The target is a response regulatory domain-containing protein from Sphingobacterium.

Target sequence: MDTKSKCKIVYADDAMIHHVMMKAMAQSHSLDLVYCASNGRDLINYLIEHPKTLPEVCILDLHMPILNGIETAKIVRDKFPSIRIFGLTSSSDESERIEMLAGGVEQIFSKEDMSALLQQIC

Starting minibinder sequence: SPEENMIAGILQGIIRTLEAIKGESPQTQEATLLILLITLQAVADRLEEMRPQKSPQVERLLALAKRLGIIVVQMLFKAQRRIREERRRLGINQ

Structure prediction before any mutation:
Amino acid sequence: MDTKSKCKIVYADDAMIHHVMMKAMAQSHSLDLVYCASNGRDLINYLIEHPKTLPEVCILDLHMPILNGIETAKIVRDKFPSIRIFGLTSSSDESERIEMLAGGVEQIFSKEDMSALLQQIC
Amino acid sequence: SPEENMIAGILQGIIRTLEAIKGESPQTQEATLLILLITLQAVADRLEEMRPQKSPQVERLLALAKRLGIIVVQMLFKAQRRIREERRRLGINQ
Repeated sequence: MDTKSKCKIVYADDAMIHHVMMKAMAQSHSLDLVYCASNGRDLINYLIEHPKTLPEVCILDLHMPILNGIETAKIVRDKFPSIRIFGLTSSSDESERIEMLAGGVEQIFSKEDMSALLQQIC
Repeated sequence: SPEENMIAGILQGIIRTLEAIKGESPQTQEATLLILLITLQAVADRLEEMRPQKSPQVERLLALAKRLGIIVVQMLFKAQRRIREERRRLGINQ
């Protein structure tokens, strides 16, 4: 599979270990992980700076500094409506998960289910 | 080629390490698995660069490296879960 046919994704999470894990999993699933953002603001800035090469999928952690996953999802939905939004979080707080879905997140996965998420998004 | 043989040795070493850590504490497993994951990423990146050579060995090694990456990430999540459970049982919040 060449890079021209790969589904492009971005990931936002404030933990470097999760960036390392996502890079490995994306590589194993033949996905083009074009950017790992440390928070929601970082992700939004990346998308604004690359308007002609938008990813197909945006994966968001819930708890991040500066701009959290709920806030980020709403902005991505409103400014980049072509991007599908998924949540990938360790949080079990039901009200926070409901807010993510209301904000435009298509589906939320536990981080332990990262492989299942990557298998179905492209 | 000598590089293909060296990479095969690295991947075999990773497999042996994965077996060796199965009885270790989850803290030791997490630390070791992170190192292995970084190594696997570097190896897979190099193998992708070698793909234009059209070597069947390169393709086999790349497939193995990708499969090991999935296994390592799954083991990392399990180790992290066990660490959280241990802290909860001892009354230590993360």

All structures and binding outcomes described here are computational predictions, and none has been measured.

With Lys66Tyr and Val73Leu introduced into the binder's third helix, predicted affinity falls. In the starting design, Lys66 rests against target Ser28 and hydrogen-bonds to it through the backbone, while Val73 sits against target Met21 and Met25. The mutant cannot be placed reliably on the target, and neither substitution can be blamed alone. The starting sequence remains the working design, the best so far, from which each mutant is made.

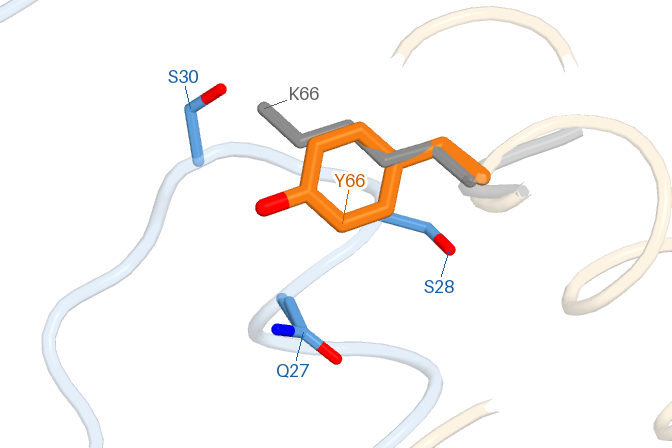
Lys66Tyr is overlaid on the earlier pose, with the old side chain gray, the new one orange, and target Gln27, Ser28 and Ser30 blue. Throughout, dashed lines are the polar contacts of just the one model drawn; only those that persist from model to model count as bonds in the text.

Lys66Arg alone presumably makes the binder inferior to the working design. Arginine preserves the positive charge beside target Ser28, yet no dependable binding mode emerges, which suggests that charge alone does not satisfy this position.

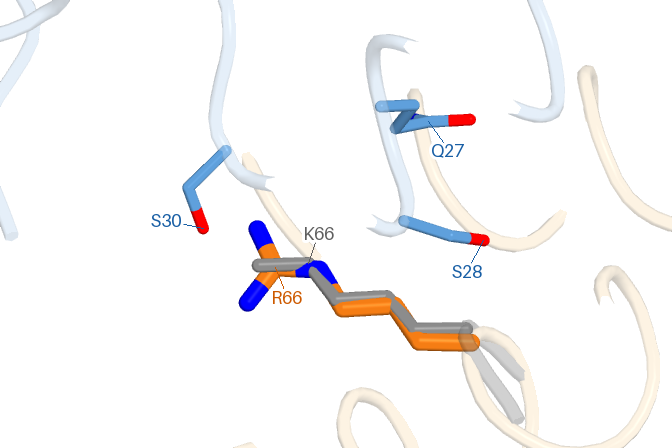
Lys66Arg is overlaid on the earlier pose beside target Gln27, Ser28 and Ser30.

For Leu76Met, the modelled interface is far better than that of the working design. Leucine at this third-helix position contacts only target Met21, whereas methionine spans Ile17 and Met21; binder Ala44 also gains contact with target Gln27. The longer, flexible side chain plausibly covers more of this hydrophobic patch. The substitution is carried forward.

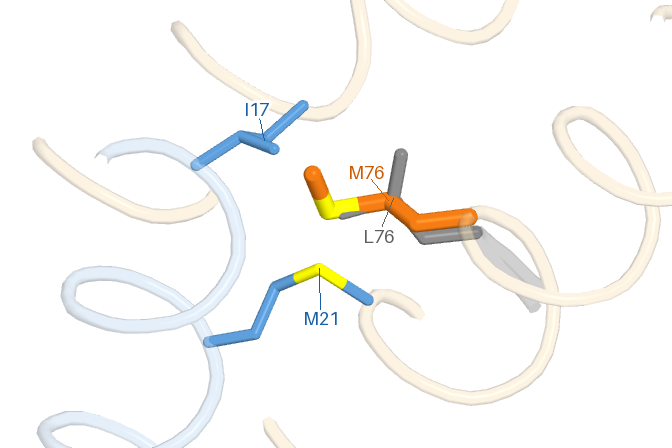
Leu76Met is shown with target Ile17 and Met21.

The mutant combining Leu34Phe and Lys66Tyr is predicted to bind more loosely. On the binder's second helix, Phe34 adds target Ile17 to leucine's contact with Val20, while Tyr66 keeps the interactions with target Ser28 and also reaches Gln27. Binder Ala44, however, loses its contact with Gln27. Touching more residues brings no net benefit, and the contacts do not reveal which ring is responsible.

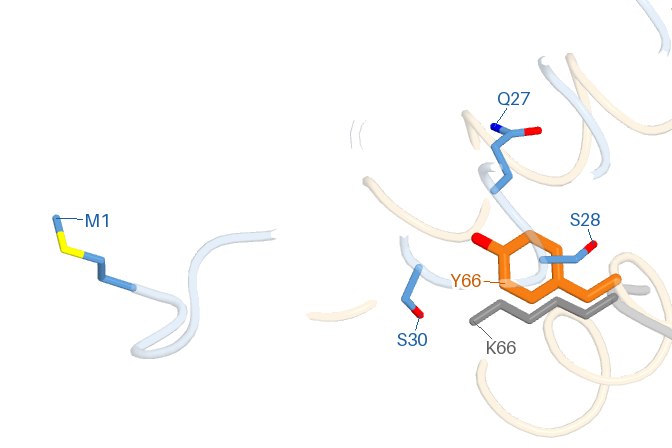
Lys66Tyr is shown with target Met1, Gln27, Ser28 and Ser30.

The Gln41Ala mutant is expected to engage the target less strongly than the working design. Glutamine on the second helix lies against target Ala24, whereas alanine only grazes target Gln27. A lone methyl group is probably too small to fill the space between the helices.

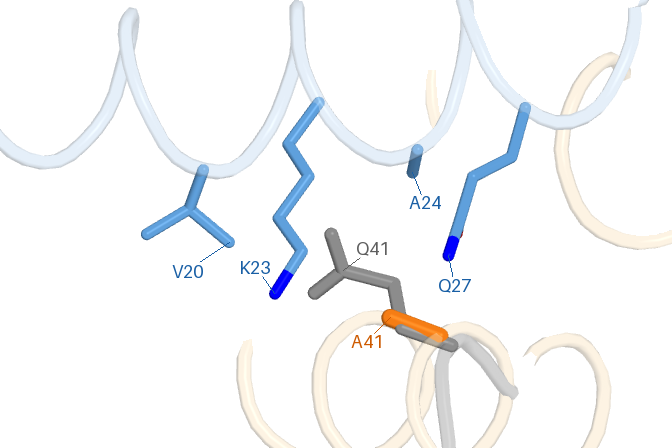
Gln41Ala is shown with target Val20, Lys23, Ala24 and Gln27.

With Asp45Gly and Gln80Ile introduced, computed affinity drops. Ile80 settles against target Ile17 and Met21, which glutamine only brushes, but Gly45 gives up the hydrogen bond to target Gln27. Binder Ala44 also loses contact with Gln27, and target Ser28 loses both its backbone hydrogen bond from Lys66 and its packing with binder Ile70. These losses may outweigh the new hydrophobic contact, although the two substitutions are not separated.

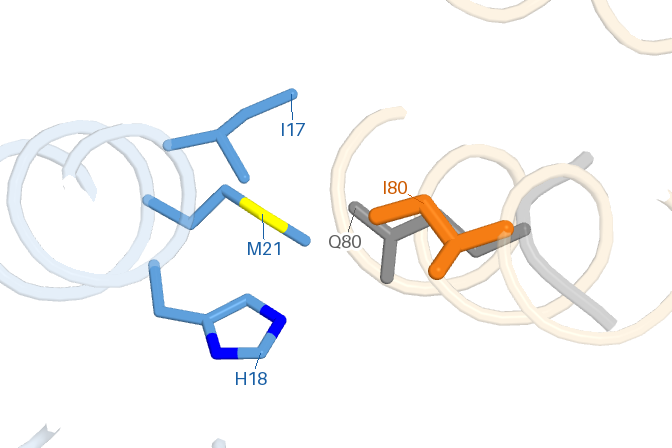
Gln80Ile is shown with target Ile17, His18 and Met21.

Together, Gln74Asn and Gln80Met are predicted to make the binder superior to the working design. On the third helix, Gln74 has no stable partner, while Asn74 lightly touches target Met25 and Glu112. Met80 replaces glutamine's glancing contacts with packing against target Met21. This nonpolar contact is a plausible source of the gain, but the credit belongs to the pair, and both are carried forward.

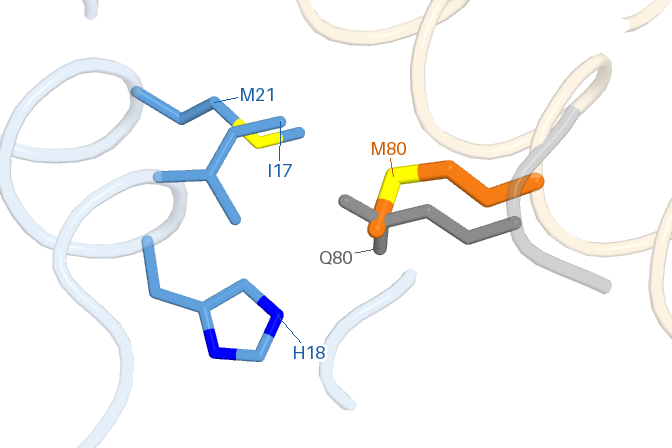
Gln80Met is shown with target Ile17, His18 and Met21.

For Val73Phe, the computed interface is far worse. Valine fits against target Met21 and Met25, and with phenylalanine the binder has no convincing placement. The ring probably needs more room than this closely packed site offers.

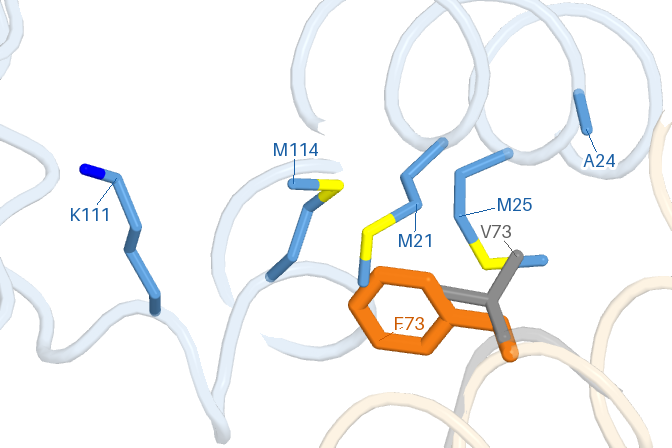
Val73Phe is shown with target Met21, Ala24, Met25, Lys111 and Met114.

With Phe77Asn, the binder is expected to hold the target far more loosely. Phenylalanine on the third helix bridges target Met21, Lys111, Glu112 and Met114, whereas asparagine merely skims the first three. A small polar amide apparently cannot replace the broad ring that links these separate stretches of the target chain.

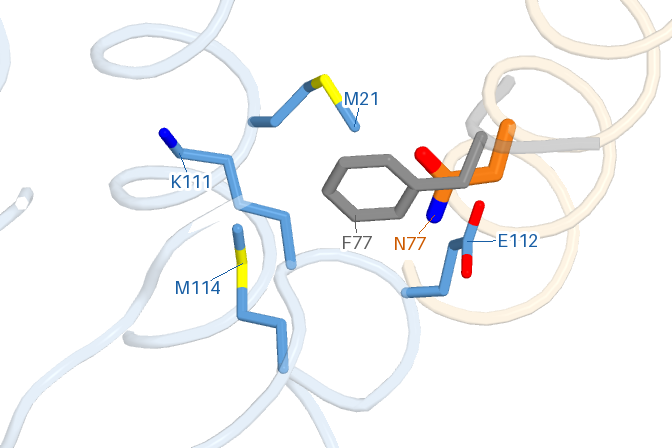
Phe77Asn is shown with target Met21, Lys111, Glu112 and Met114.

The mutant carrying Asp45Gly and Arg84Phe is modelled as engaging the target less strongly. Glycine again forfeits the hydrogen bond to target Gln27, and Phe84 finds no lasting contact where arginine lightly touches target Glu112. Removing a positive charge near that glutamate could contribute, as could glycine's poor helix propensity.

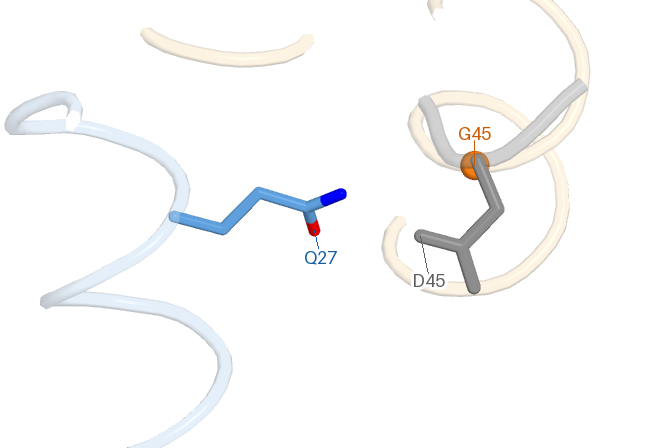
Asp45Gly is shown with target Gln27.

With Gln41Ile introduced, predicted affinity rises sharply. In the working design, Gln41 contacts target Ala24 and hydrogen-bonds to the backbone of Val20. Isoleucine instead lies against target Lys23, Ala24 and Gln27, and makes a backbone hydrogen bond to Gln27. Broader packing by the branched side chain appears to outweigh the loss of both the old hydrogen bond and binder Ala44's contact with Gln27, consistent with alanine's poorer result. Ile41 joins the working design.

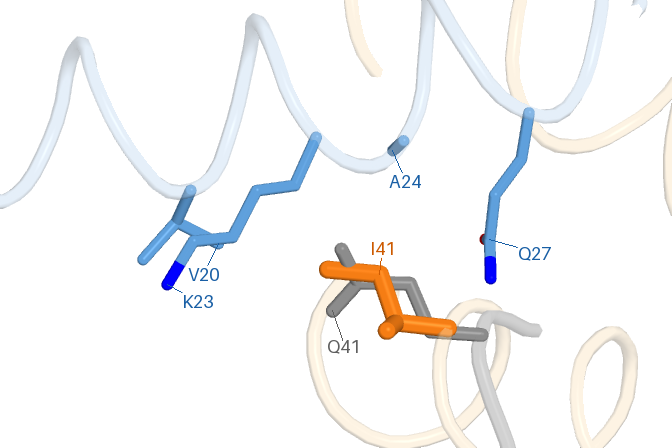
Gln41Ile is shown with target Val20, Lys23, Ala24 and Gln27.

The reversion Met76Leu presumably leaves the binder on par with the working design. Leucine now reaches both target Ile17 and Met21, as methionine does, and binder Met80 gains contact with Ile17. The earlier advantage of methionine therefore seems to depend on its surroundings, with coverage of the patch mattering more than which residue provides it. Met76 is retained.

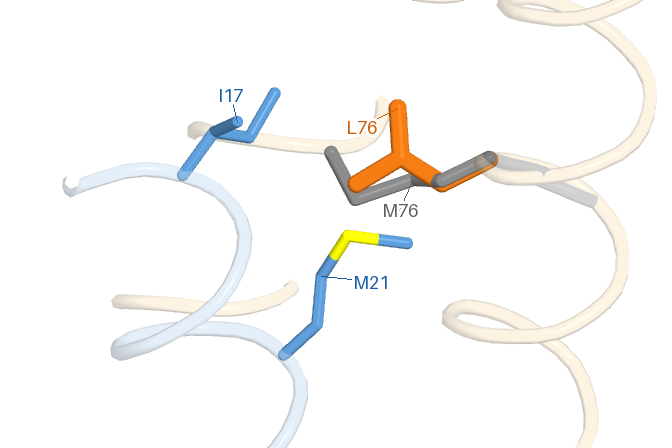
Met76Leu is shown with target Ile17 and Met21.

For Phe77Asn, now made in the presence of Ile41, the predicted interface is again far worse. The ring that contacts target Met21, Lys111, Glu112 and Met114 is removed, and this time no reliable complex results. Better packing on the second helix evidently does not compensate.

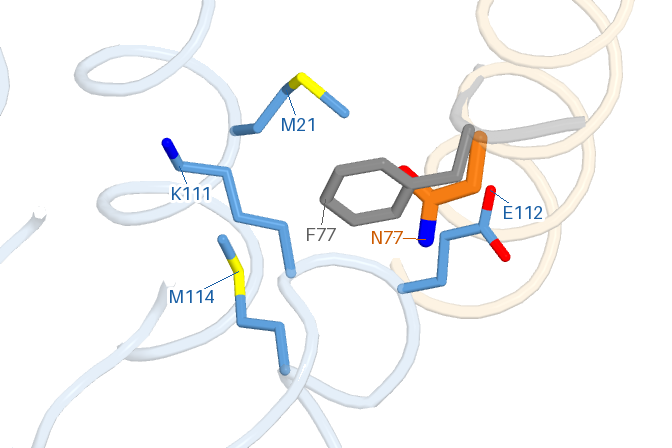
Phe77Asn is overlaid on the earlier pose beside target Met21, Lys111, Glu112 and Met114.

The mutant with Asn74Tyr and Met76Arg is computed to bind far more loosely. Its position on the target is uncertain, so only the old contacts offer clues. Arginine brings a charge to the site facing nonpolar target Ile17 and Met21, and tyrosine adds bulk near target Met25 and Glu112. Either could be disruptive.

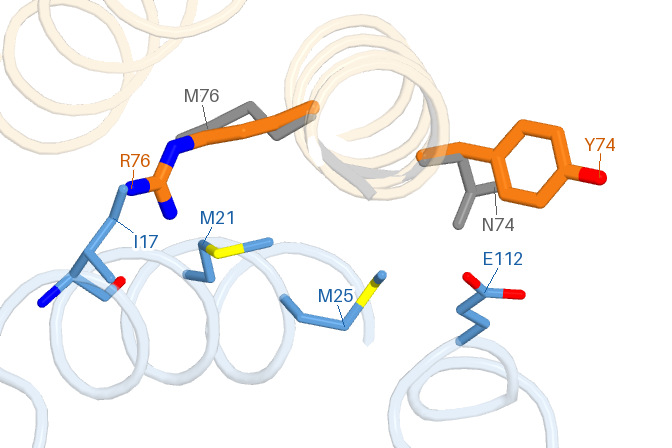
Met76Arg and Asn74Tyr are overlaid on the earlier pose beside target Ile17, Met21, Met25 and Glu112.

The Asp45Asn mutant is predicted to engage the target about as strongly as the working design. The neutral amide keeps the hydrogen bond to target Gln27, suggesting that the negative charge is dispensable. Asp45 stays in place.

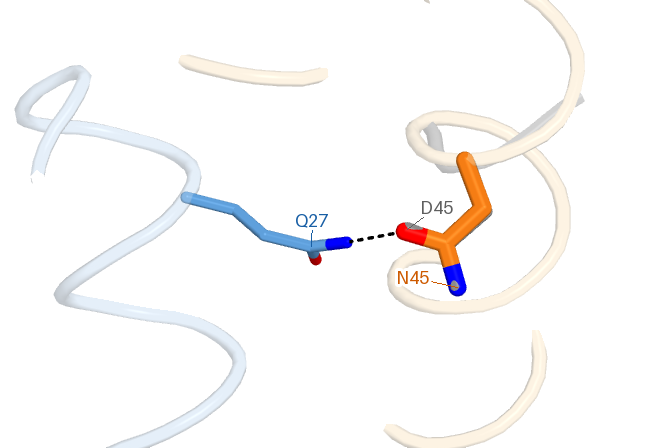
Asp45Asn is shown with target Gln27.

With Asp45Thr introduced, modelled affinity holds roughly steady. Threonine also hydrogen-bonds to target Gln27 despite its different shape, so several small polar residues seem able to serve here. The substitution is not adopted.

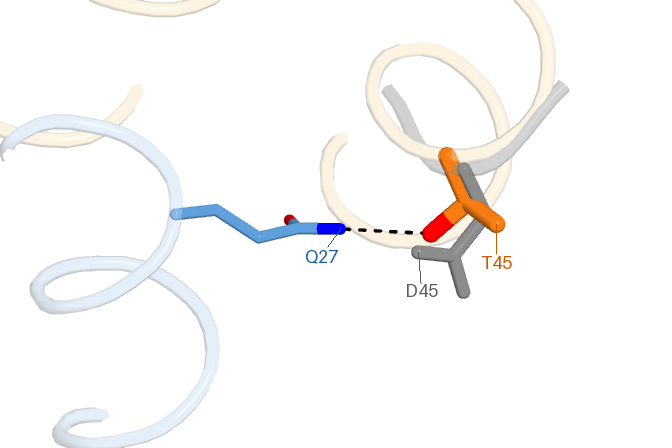
Asp45Thr is shown with target Gln27.

Lys66Gln is expected to leave binding comparable to that of the working design. Glutamine preserves the packing and backbone hydrogen bond with target Ser28, and exchanges lysine's hydrogen bond to target Ser30, present in this background, for one to the backbone of Gln27. The trade appears even, and Lys66 is kept.

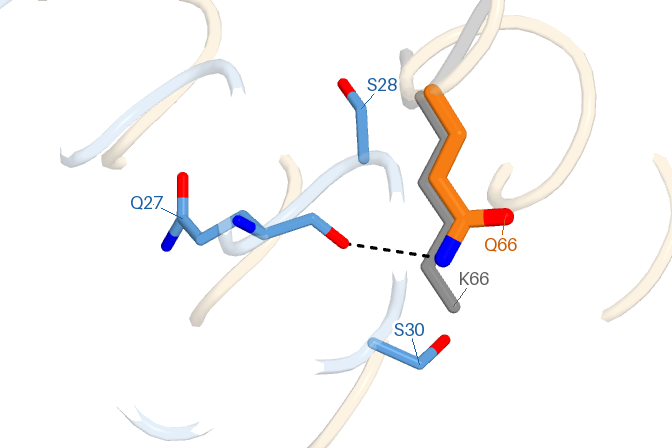
Lys66Gln is shown with target Gln27, Ser28 and Ser30.

For Asn74Tyr alone, the modelled interface is far worse. Asparagine makes only slight contact with target Met25 and Glu112, yet tyrosine leaves the binder without a well-defined binding mode. This substitution is thus damaging even without Met76Arg, perhaps because the ring crowds the interface.

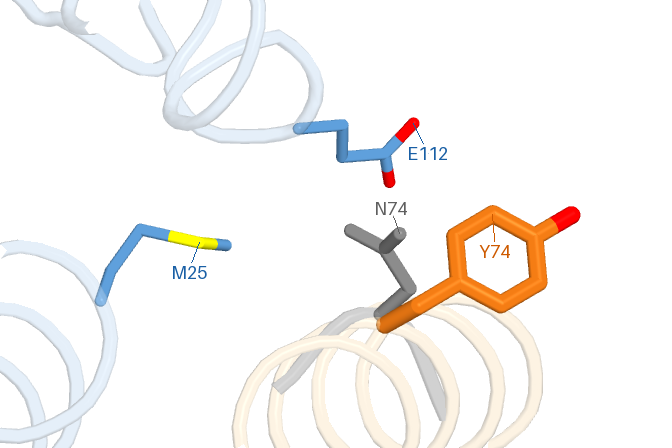
Asn74Tyr is overlaid on the earlier pose beside target Met25 and Glu112.

The Val73Met mutant is predicted to engage the target far less strongly. Methionine still contacts target Met21 and Met25, but binder Leu37 loses target Val20, and binder Met76 loses target Ile17. The longer side chain may prop the surfaces apart, in keeping with the result for phenylalanine.

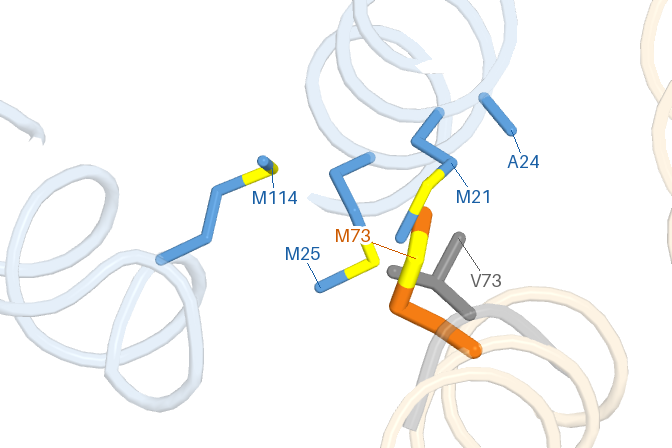
Val73Met is shown with target Met21, Ala24, Met25 and Met114.

The best design overall carries Gln41Ile, Gln74Asn, Leu76Met and Gln80Met. It is predicted to bind far better than the starting design, and its interface is modelled with confidence.

Final sequence: SPEENMIAGILQGIIRTLEAIKGESPQTQEATLLILLITLIAVADRLEEMRPQKSPQVERLLALAKRLGIIVVNMMFKAMRRIREERRRLGINQ

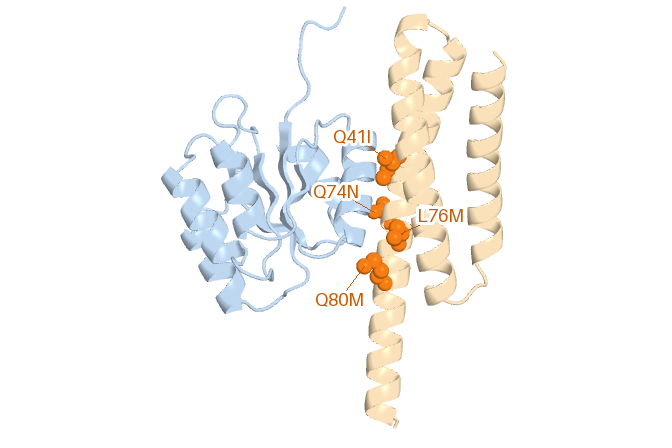
The final complex is shown with the target pale blue, the binder pale orange, and the side chains that differ from the start as orange spheres.

The predictions favor a binder that covers the target's nonpolar helical face, formed by Ile17, Val20, Met21, Ala24 and Met25, with closely fitted hydrophobic side chains. On the binder's third helix, this means a compact valine at 73, methionine at 76 (or leucine, in the final background), and a phenylalanine at 77 that also reaches target Lys111, Glu112 and Met114. Binder Met80 and Asn74 are favored as a pair. On the second helix, Leu34 and Leu37 cover target Val20, and isoleucine at 41 extends the packing to target Lys23 and Gln27.

Around this core, the predictions favor polar contacts and allow more variety. Binder position 45 accepts aspartate, asparagine or threonine as a partner for target Gln27, and position 66 accepts lysine or glutamine beside target Ser28. Binder Arg81 and Arg84 form modelled salt bridges with target Glu112, although neither is tested alone. The clearest changes to avoid are phenylalanine or methionine at 73, tyrosine at 74 and asparagine in place of the ring at 77, followed by alanine at 41 and arginine at 66. Glycine at 45, tyrosine at 66 and arginine at 76 also accompany weaker predicted binding, but each appears only alongside another substitution.